# Editing a minibinder against a bacterial iron-sulfur cluster assembly accessory protein

Target sequence: MSLESFDPSQVDIKVTTKAVKHFAQKLASNPEQLIRLSIKKSGCTGYAYVLDYVTSPQEGDKLLDLDLNVQLAVSIKAAQVARGTEIDYVLEGVNRVIKFNNPNVIAECGCGESFTV

Starting binder: SKEEELEFLMDLYRVVLAHMRKIRKMMKKLRKEGSKKAKRRIKKLRKKYRKARRNARRLIRKMKALL

Folding the sequences together gives this model.
């Protein structure tokens, strides 16, 4: 763990500049909103990421101040499950999509909608 | 390349300017409402506007450094 990337009170999630630009573009229409990252159970033992545009964080959320006036709220569970994850915005095929690069993923389902850590 | 970096910075700058325009529009609407809740929202939006303006100035400085 590098000194730049970790504080025990801080969330270990990175957001690339491309992803921040994408979020900022979406938030520009609703300047009182922020992004919320949470986790839902998917399958028997897996998880799926959930990104929402919300007007306020929920109780217990950890807040990250990103560039371009973007705020990211991270649920307590998401902070645990997505530890070390990089959120990127990339071209896959003909579509640009948000991609979660989680180094702790052990398996993904065949459909690609859920993962285990 | 410097050319690709400048183009990316210009895109970010355009996003920030659009954000500032939307904040101004929303504050204008809220001023017409005049409610106590609207006044609280205006205070928060004014703070966001100042931050957006700082971001815009920083992006201009970065672009100038590449020229």
């Amino acid at each position: 763990m590098s000194l730049e990337s970790f504080d025990p009170s801080q969330v270990d999630i990175k957001v690339t500049t491309k992803a921040v630009k994408h979020f900022a573009q979406k938030l520009a229409s609703n300047p009182e909103q922020l992004i919320r990252l949470s986790i839902k159970k998917s399958g028997c033992t897996g998880y799926a990421y959930v990104l929402d545009y919300v007007t306020s964080p929920q109780e217990g959320d950890k807040l990250l101040d990103l560039d371009l006036n973007v705020q990211l709220a991270v649920s307590i569970k998401a902070a645990q499950v997505a530890r070390g994850t990089e959120i990127d915005y990339v071209l896959e095929g003909v579509n640009r999509v948000i991609k979660f690069n989680n180094p702790n993923v052990i398996a993904e389902c065949g459909c690609g909608e859920s993962f285990t850590v | 390349s410097k050319e690709e970096e400048l183009e990316f910075l210009m895109d970010l700058y355009r996003v920030v300017l659009a954000h500032m325009r939307k904040i101004r529009k929303m504050m204008k609407k809220l001023r017409k409402e005049g409610s106590k809740k609207a006044k609280r929202r205006i205070k928060k939006l004014r703070k966001k506007y100042r931050k957006a303006r700082r971001n815009a100035r920083r992006l201009i400085r970065k672009m100038k450094a590449l020229l």

All structures and binding effects described here are computed predictions rather than measurements.

## p.Ile23Trp and p.Met26Ala

The binder's Ile23 rests on target Pro31, and its Met26 on Pro31 and Glu32. What happens when the first becomes tryptophan and the second alanine?

The pair is predicted to destabilize the complex severely, so the starting design remains the running best. No reliable pose emerges. Tryptophan may crowd this target loop, or alanine may leave it uncovered.

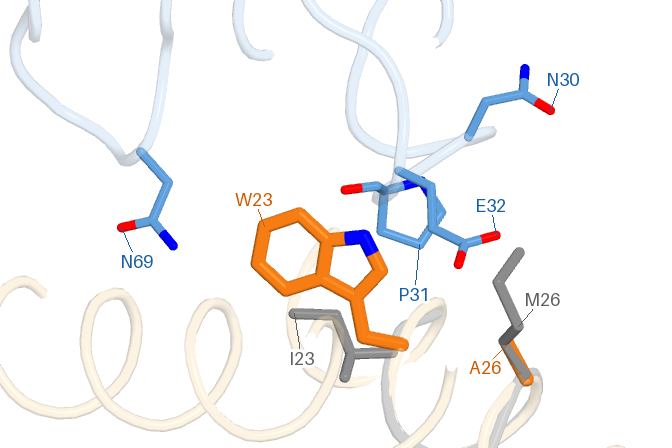
Edits p.Ile23Trp and p.Met26Ala, overlaid on the earlier pose near target Asn30, Pro31, Glu32 and Asn69, with old side chains gray, new ones orange and target residues blue. Throughout, dashed lines are the polar contacts of just the one model drawn; a bond that most other predictions lack is treated as absent in the text.

## p.Ile23Met

Can methionine replace binder Ile23, in the first helix, against target Pro31?

Predicted affinity decreases sharply, and the edit is dropped. The binder has no dependable placement. Both residues are hydrophobic, so isoleucine's compact, branched shape may be what suits the proline ring.

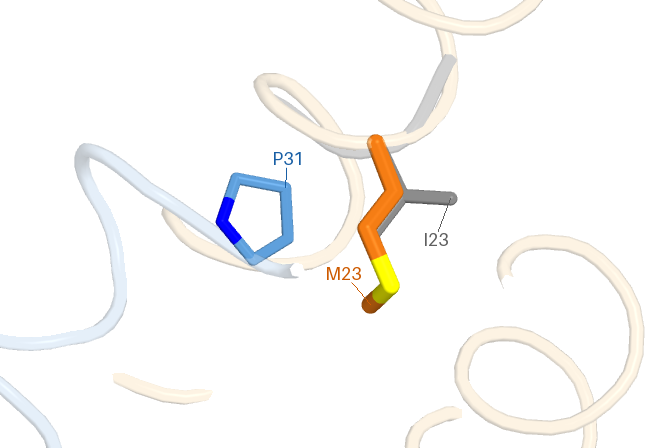
Edit p.Ile23Met, overlaid on the earlier pose beside target Pro31.

## p.Val15Met and p.His19Val

Binder Val15 meets Ala24 and Gln25 on a target helix, while His19 meets the loop residues Pro31 and Asn69. How do methionine and valine fare in their respective places?

The variant is far inferior by the score and is discarded. Its position on the target is uncertain. Valine may be too short to span the loops, though methionine could also be responsible.

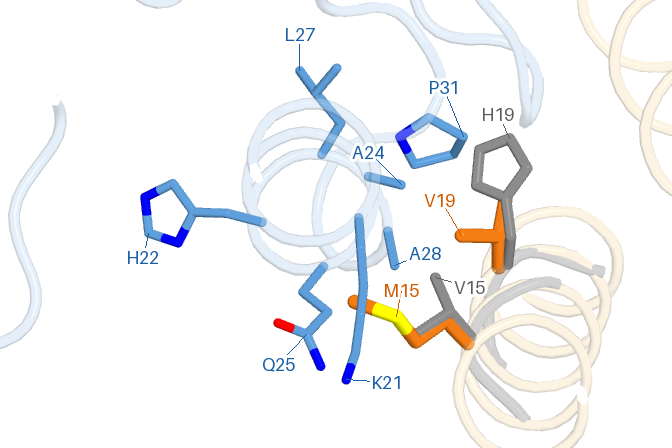
Edits p.Val15Met and p.His19Val, overlaid on the earlier pose near target Ala24, Gln25, Ala28 and Pro31.

## p.Arg41Gln

Arg41, in the binder's second helix, forms a salt bridge with target Glu32. What does glutamine do here?

It is predicted to be strongly deleterious, and arginine stays. No convincing pose is found. Glutamine is shorter and uncharged, so losing the attraction to Glu32 is a likely cause.

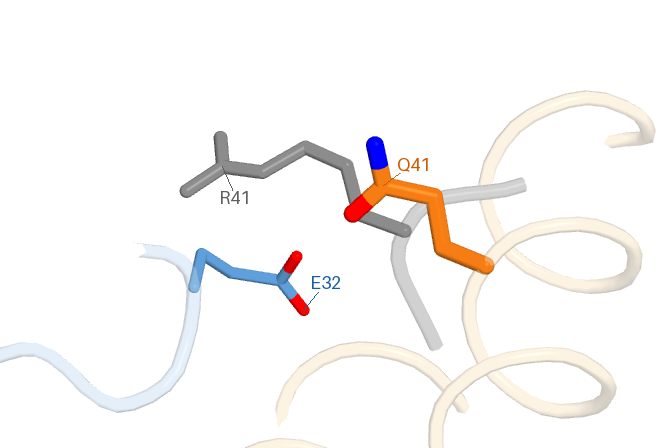
Edit p.Arg41Gln with target Glu32.

## p.Leu45Met

What follows when binder Leu45, which lies against target Pro31 and Glu32, becomes methionine?

The edit is predicted to destabilize the complex greatly and is not kept. Methionine touches the same residues, but the binder shifts. Its flexible chain may brace the loop less well, although the contacts alone do not explain the loss.

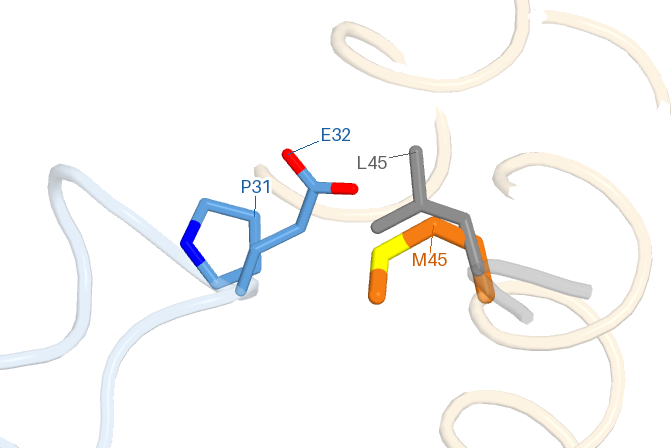
Edit p.Leu45Met with target Pro31 and Glu32.

## p.Ala18Ile

Binder Ala18, in the first helix, has no consistent contact with the target. What does isoleucine bring?

Predicted affinity increases, and this variant becomes the running best. Ile18 reaches target Ala28, probably covering a small nonpolar patch that alanine left open.

Other binder residues adjust too. His19 gains a hydrogen bond to target Asn69, and Lys48 one to the backbone of Pro31. Asn55 trades its bond to Asn69 for contact with Leu68, and Lys22 leaves Ala28.

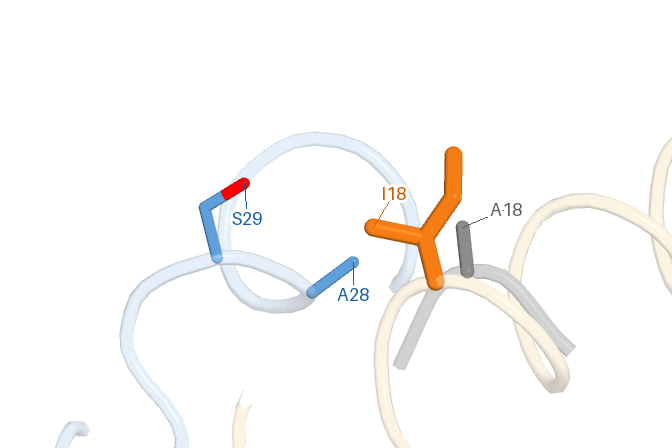
Edit p.Ala18Ile with target Ala28 and Ser29.

## p.Ile23Trp and p.Met26Asn

With Ile18 in place, how does the binder respond to tryptophan for Ile23, which touches target Pro31, and asparagine for Met26, which touches Pro31 and Glu32?

The pair is predicted to be highly deleterious and is set aside. The binder adopts a different pose, with Trp23 against target Ile106 and Asn26 making no lasting contact. Disrupted packing around Pro31 seems likely, but neither edit can be singled out.

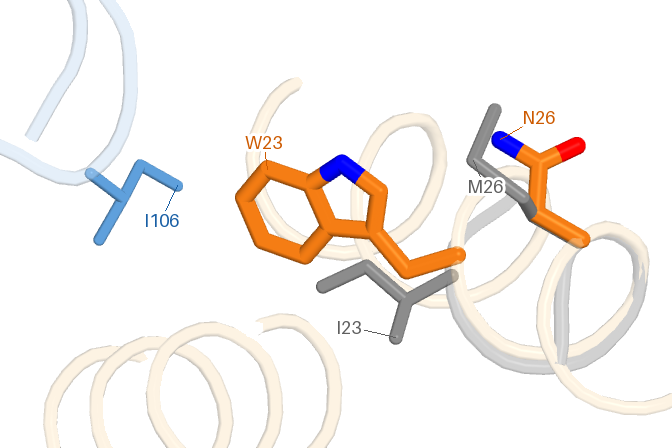
Edits p.Ile23Trp and p.Met26Asn near target Ile106, with the earlier binder overlaid on the variant's pose.

## p.Phe8Tyr and p.Lys22Val

Binder Phe8 lies on target Thr17 and Lys21, and binder Lys22 now lies on Ser29 and Pro31. What comes of tyrosine at position 8 with valine at 22?

Together they are predicted to be neutral, leaving the running best unchanged. Tyr8 touches Lys21 but not Thr17, Val22 keeps lysine's partners, and Ile18 loses target Ala28. The retained packing apparently suffices without a positive charge at 22.

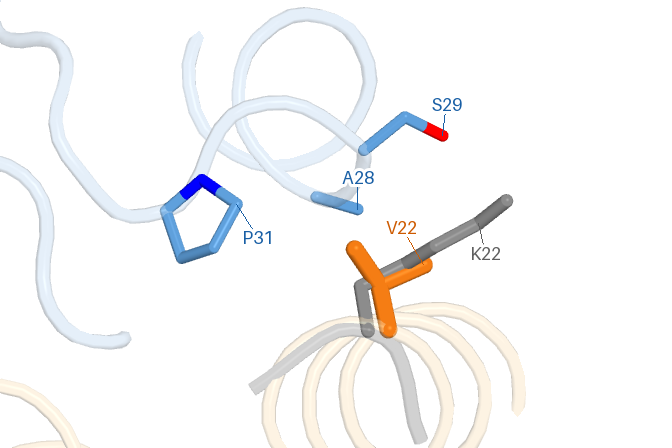
Edit p.Lys22Val with target Ala28, Ser29 and Pro31.

## p.Asp11Asn

Binder Asp11 leans on target Lys21 and forms a salt bridge with it. What is the effect of asparagine, similar in size but uncharged?

Predicted affinity decreases steeply, so aspartate remains. The variant cannot be placed with confidence. A short, neutral amide may hold the lysine too loosely.

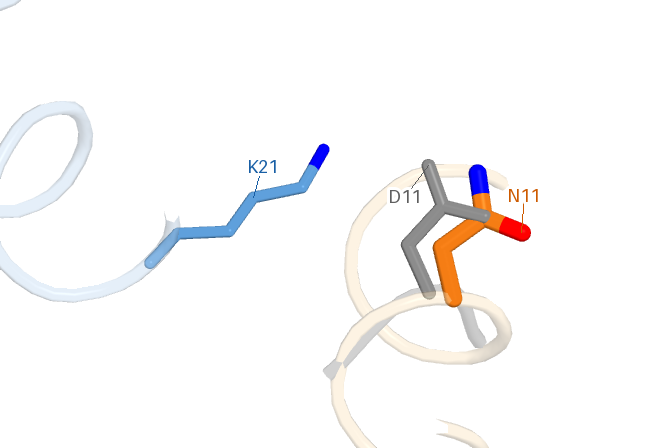
Edit p.Asp11Asn, overlaid on the earlier pose beside target Lys21.

## p.Lys22Asp

How does aspartate compare with binder Lys22 against target Ser29 and Pro31?

It is much inferior by the score and is rejected. No trustworthy pose results. Since valine was tolerated in a paired edit, the likelier problem is a short, negatively charged side chain that packs poorly on proline.

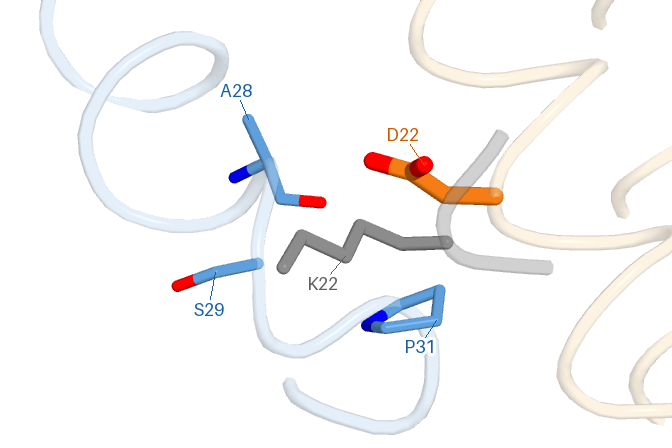
Edit p.Lys22Asp with target Ala28, Ser29 and Pro31.

## p.Leu12Glu and p.Ala52His

Binder Leu12 sits against target Lys21, while binder Ala52 only grazes Asn69. What if they become glutamate and histidine, respectively?

The combination is predicted to destabilize the complex heavily and goes no further. Its binding geometry is unresolved. Glutamate may bury a charge where leucine covered the lysine's hydrocarbon stem, or histidine may crowd Asn69.

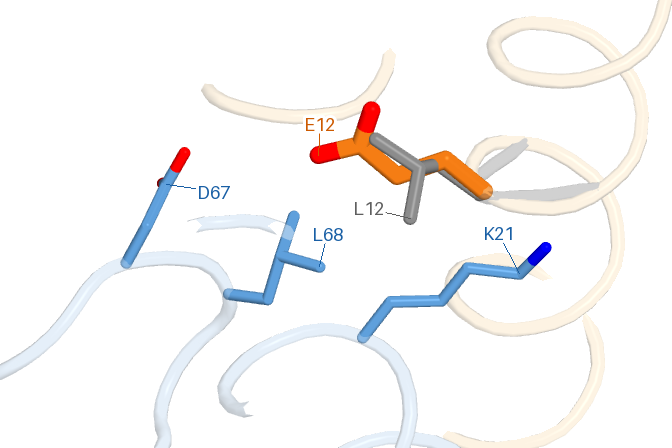
Edit p.Leu12Glu, overlaid on the earlier pose near target Lys21, Asp67 and Leu68.

## p.Val15Ile and p.His19Tyr

Binder Val15 touches target Ala24 and Gln25. Binder His19 now touches Ala28, Pro31 and Asn69, hydrogen bonding to the last. How do isoleucine at 15 and tyrosine at 19 perform?

The pair is predicted to be beneficial and joins Ile18 in the running best. Both residues keep their predecessors' contacts, including the hydrogen bond. Their larger side chains may fill the same spaces more fully, though the credit cannot be divided.

Elsewhere, binder Asn55 leaves target Leu68 and bonds to Asn69 again. Binder Leu45 loses contact with Pro31, and Lys48 loses its bond to that residue's backbone.

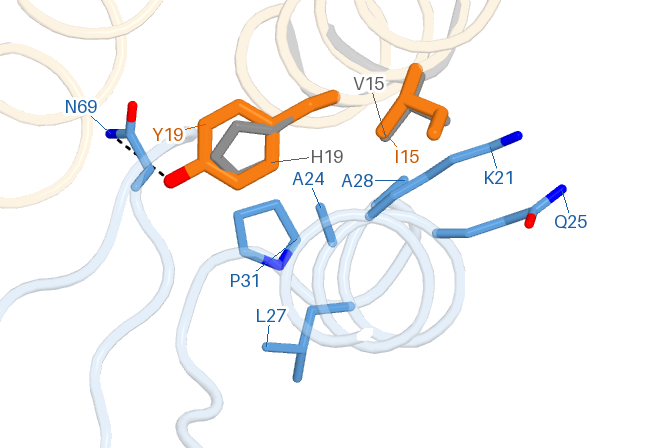
Edits p.Val15Ile and p.His19Tyr near target Ala24, Gln25, Ala28, Pro31 and Asn69.

## p.Lys22Ile

Binder Lys22 still contacts target Ser29 and Pro31. Does isoleucine make a difference?

Predicted affinity is essentially unchanged, and lysine is retained. Ile22 keeps those contacts, while Ile18 loses target Ala28, as in the round with valine. A hydrocarbon surface seems to be enough at 22, whether branched or part of lysine's stem.

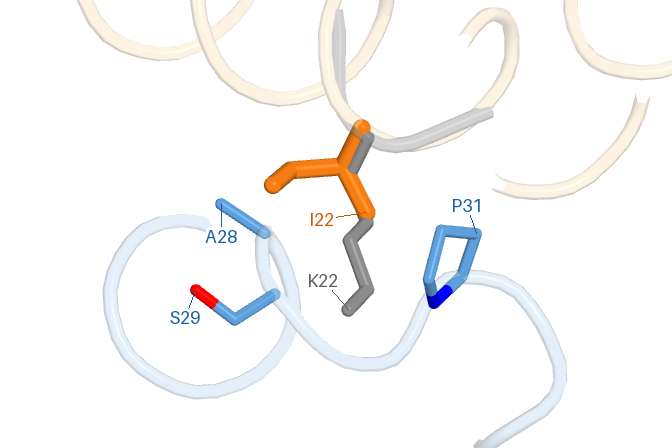
Edit p.Lys22Ile with target Ala28, Ser29 and Pro31.

## p.Lys48Ser

Lys48, in the binder's second helix, touches target Pro31 and shares a backbone hydrogen bond with Asn69. What happens when it shrinks to serine?

The edit is predicted to be neutral and is not adopted. Contact with Pro31 disappears while the backbone bond persists, suggesting that the long side chain contributes little.

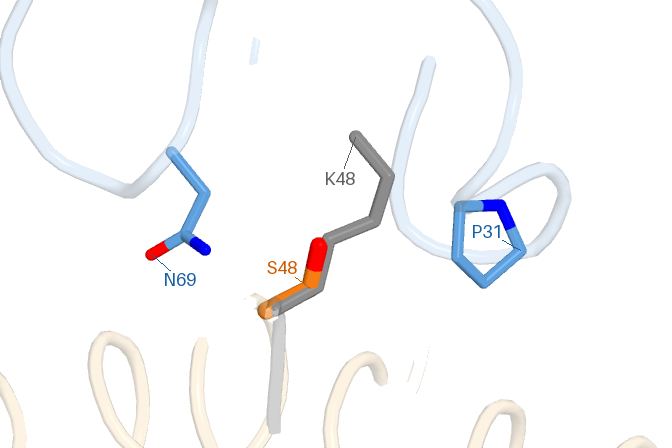
Edit p.Lys48Ser with target Pro31 and Asn69.

## p.Leu45Phe

Binder Leu45 now touches only target Glu32. How does an aromatic ring do in its place?

The variant is about level by the score, so leucine stays. Phe45 reaches both Pro31 and Glu32, but binder Met26 loses Glu32 and Lys48 loses Pro31. The gains and losses may cancel.

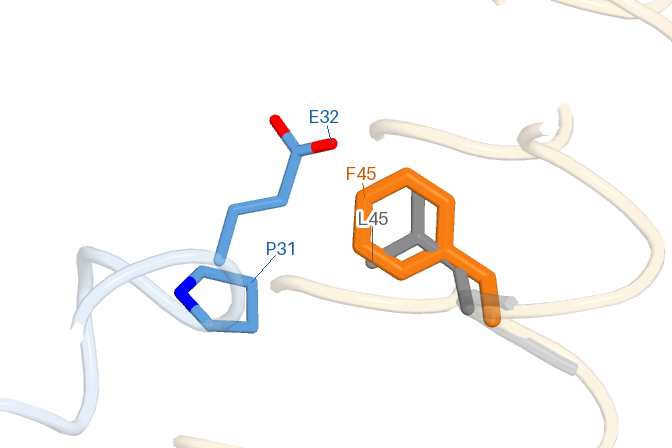
Edit p.Leu45Phe with target Pro31 and Glu32.

## p.Asp11Gln

What does glutamine do in place of binder Asp11, which packs and forms a salt bridge with target Lys21?

Predicted affinity barely moves, and the running best stands. Gln11 keeps the packing and makes a hydrogen bond to Lys21, so a negative charge is not essential here. Glutamine's extra reach may explain the contrast with asparagine, although that round used an earlier binder.

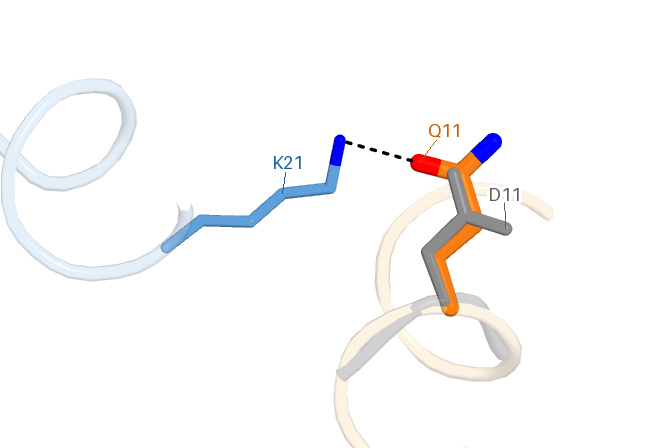
Edit p.Asp11Gln with target Lys21.

## p.Ile15Glu and p.Met26Val

Binder Ile15 covers target Ala24 and Gln25, and Met26 covers Pro31 and Glu32. What results from glutamate at 15 and valine at 26?

The pair is predicted to be very deleterious and is abandoned. No credible pose is obtained. Glutamate puts a charge against nonpolar Ala24, and valine lacks methionine's reach; either could account for the loss.

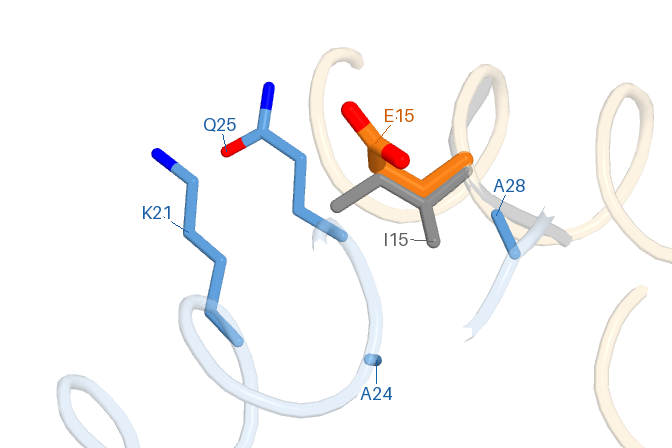
Edit p.Ile15Glu, overlaid on the earlier pose near target Lys21, Ala24, Gln25 and Ala28.

## p.Lys48Arg

How does arginine compare with binder Lys48, which contacts target Pro31 and has a backbone hydrogen bond with Asn69?

The two are comparable by the score, and lysine remains. Arg48 keeps the Asn69 bond and swaps packing on Pro31 for a hydrogen bond to its backbone. As with serine, side-chain identity seems to matter little.

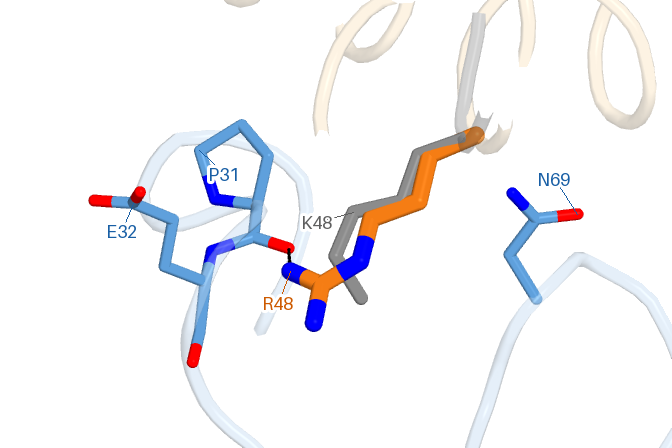
Edit p.Lys48Arg with target Pro31, Glu32 and Asn69.

## p.Lys51Met

Lys51, in the binder's second helix, rests against target Asn69. What changes with methionine?

The edit is predicted to be neutral and is not carried forward. Met51 makes the same contact, which probably depends on a long side chain more than on charge.

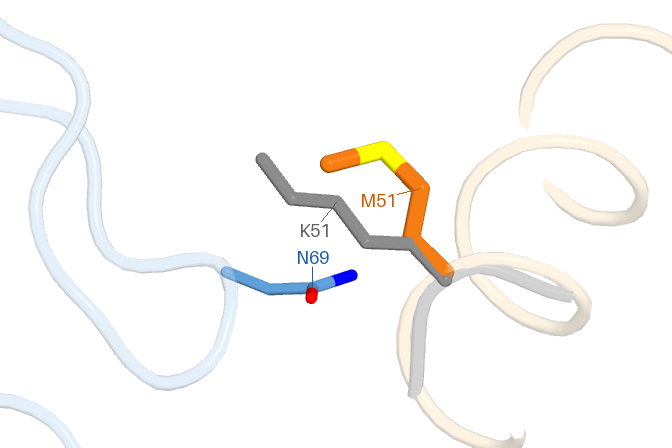
Edit p.Lys51Met with target Asn69.

## The final design

The best design overall carries p.Val15Ile, p.Ala18Ile and p.His19Tyr. It is far superior to the start by the score, and its interface is predicted with confidence.

Final binder: SKEEELEFLMDLYRIVLIYMRKIRKMMKKLRKEGSKKAKRRIKKLRKKYRKARRNARRLIRKMKALL

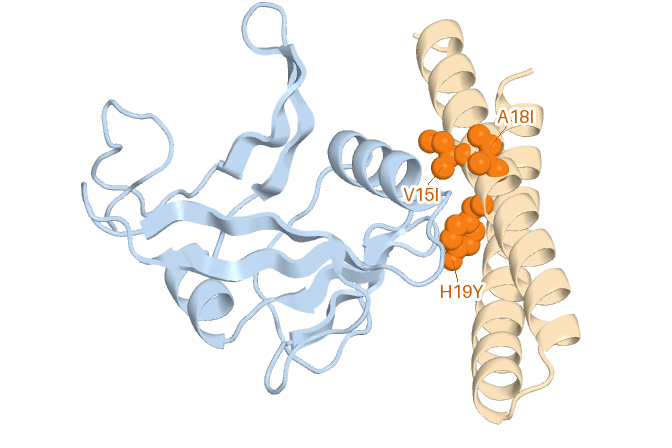
The whole final complex, with the target pale blue, the binder pale orange and side chains that differ from the start as orange spheres.

## What does this target want from a binder?

The predictions favor close hydrophobic packing from the binder's first helix. Ile15 covers target Ala24 and Gln25, Ile18 reaches Ala28, and Tyr19 spans Ala28, Pro31 and Asn69 while hydrogen bonding to the last. Only Ile18 shows a predicted benefit in isolation. Binder Phe8 and Leu12 pack around target Lys21, which pairs well with aspartate or glutamine at binder position 11.

At the target's Pro31 and Glu32 loop, the predictions favor binder Ile23 and Met26, leucine or phenylalanine at 45, and Arg41 for its salt bridge. Binder Asn55 and Arg58 bond to target Asn69 and Asp67, but their importance is untested. Binder positions 48 and 51 appear permissive, and 22 accepts lysine or a branched hydrophobic residue.

The single edits predicted to do harm are asparagine at 11, aspartate at 22, methionine at 23 or 45, and glutamine at 41. Glutamate at 12 or 15, methionine at 15, valine at 19, tryptophan at 23, shorter residues at 26 and histidine at 52 also merit caution, though each is tested only alongside another edit.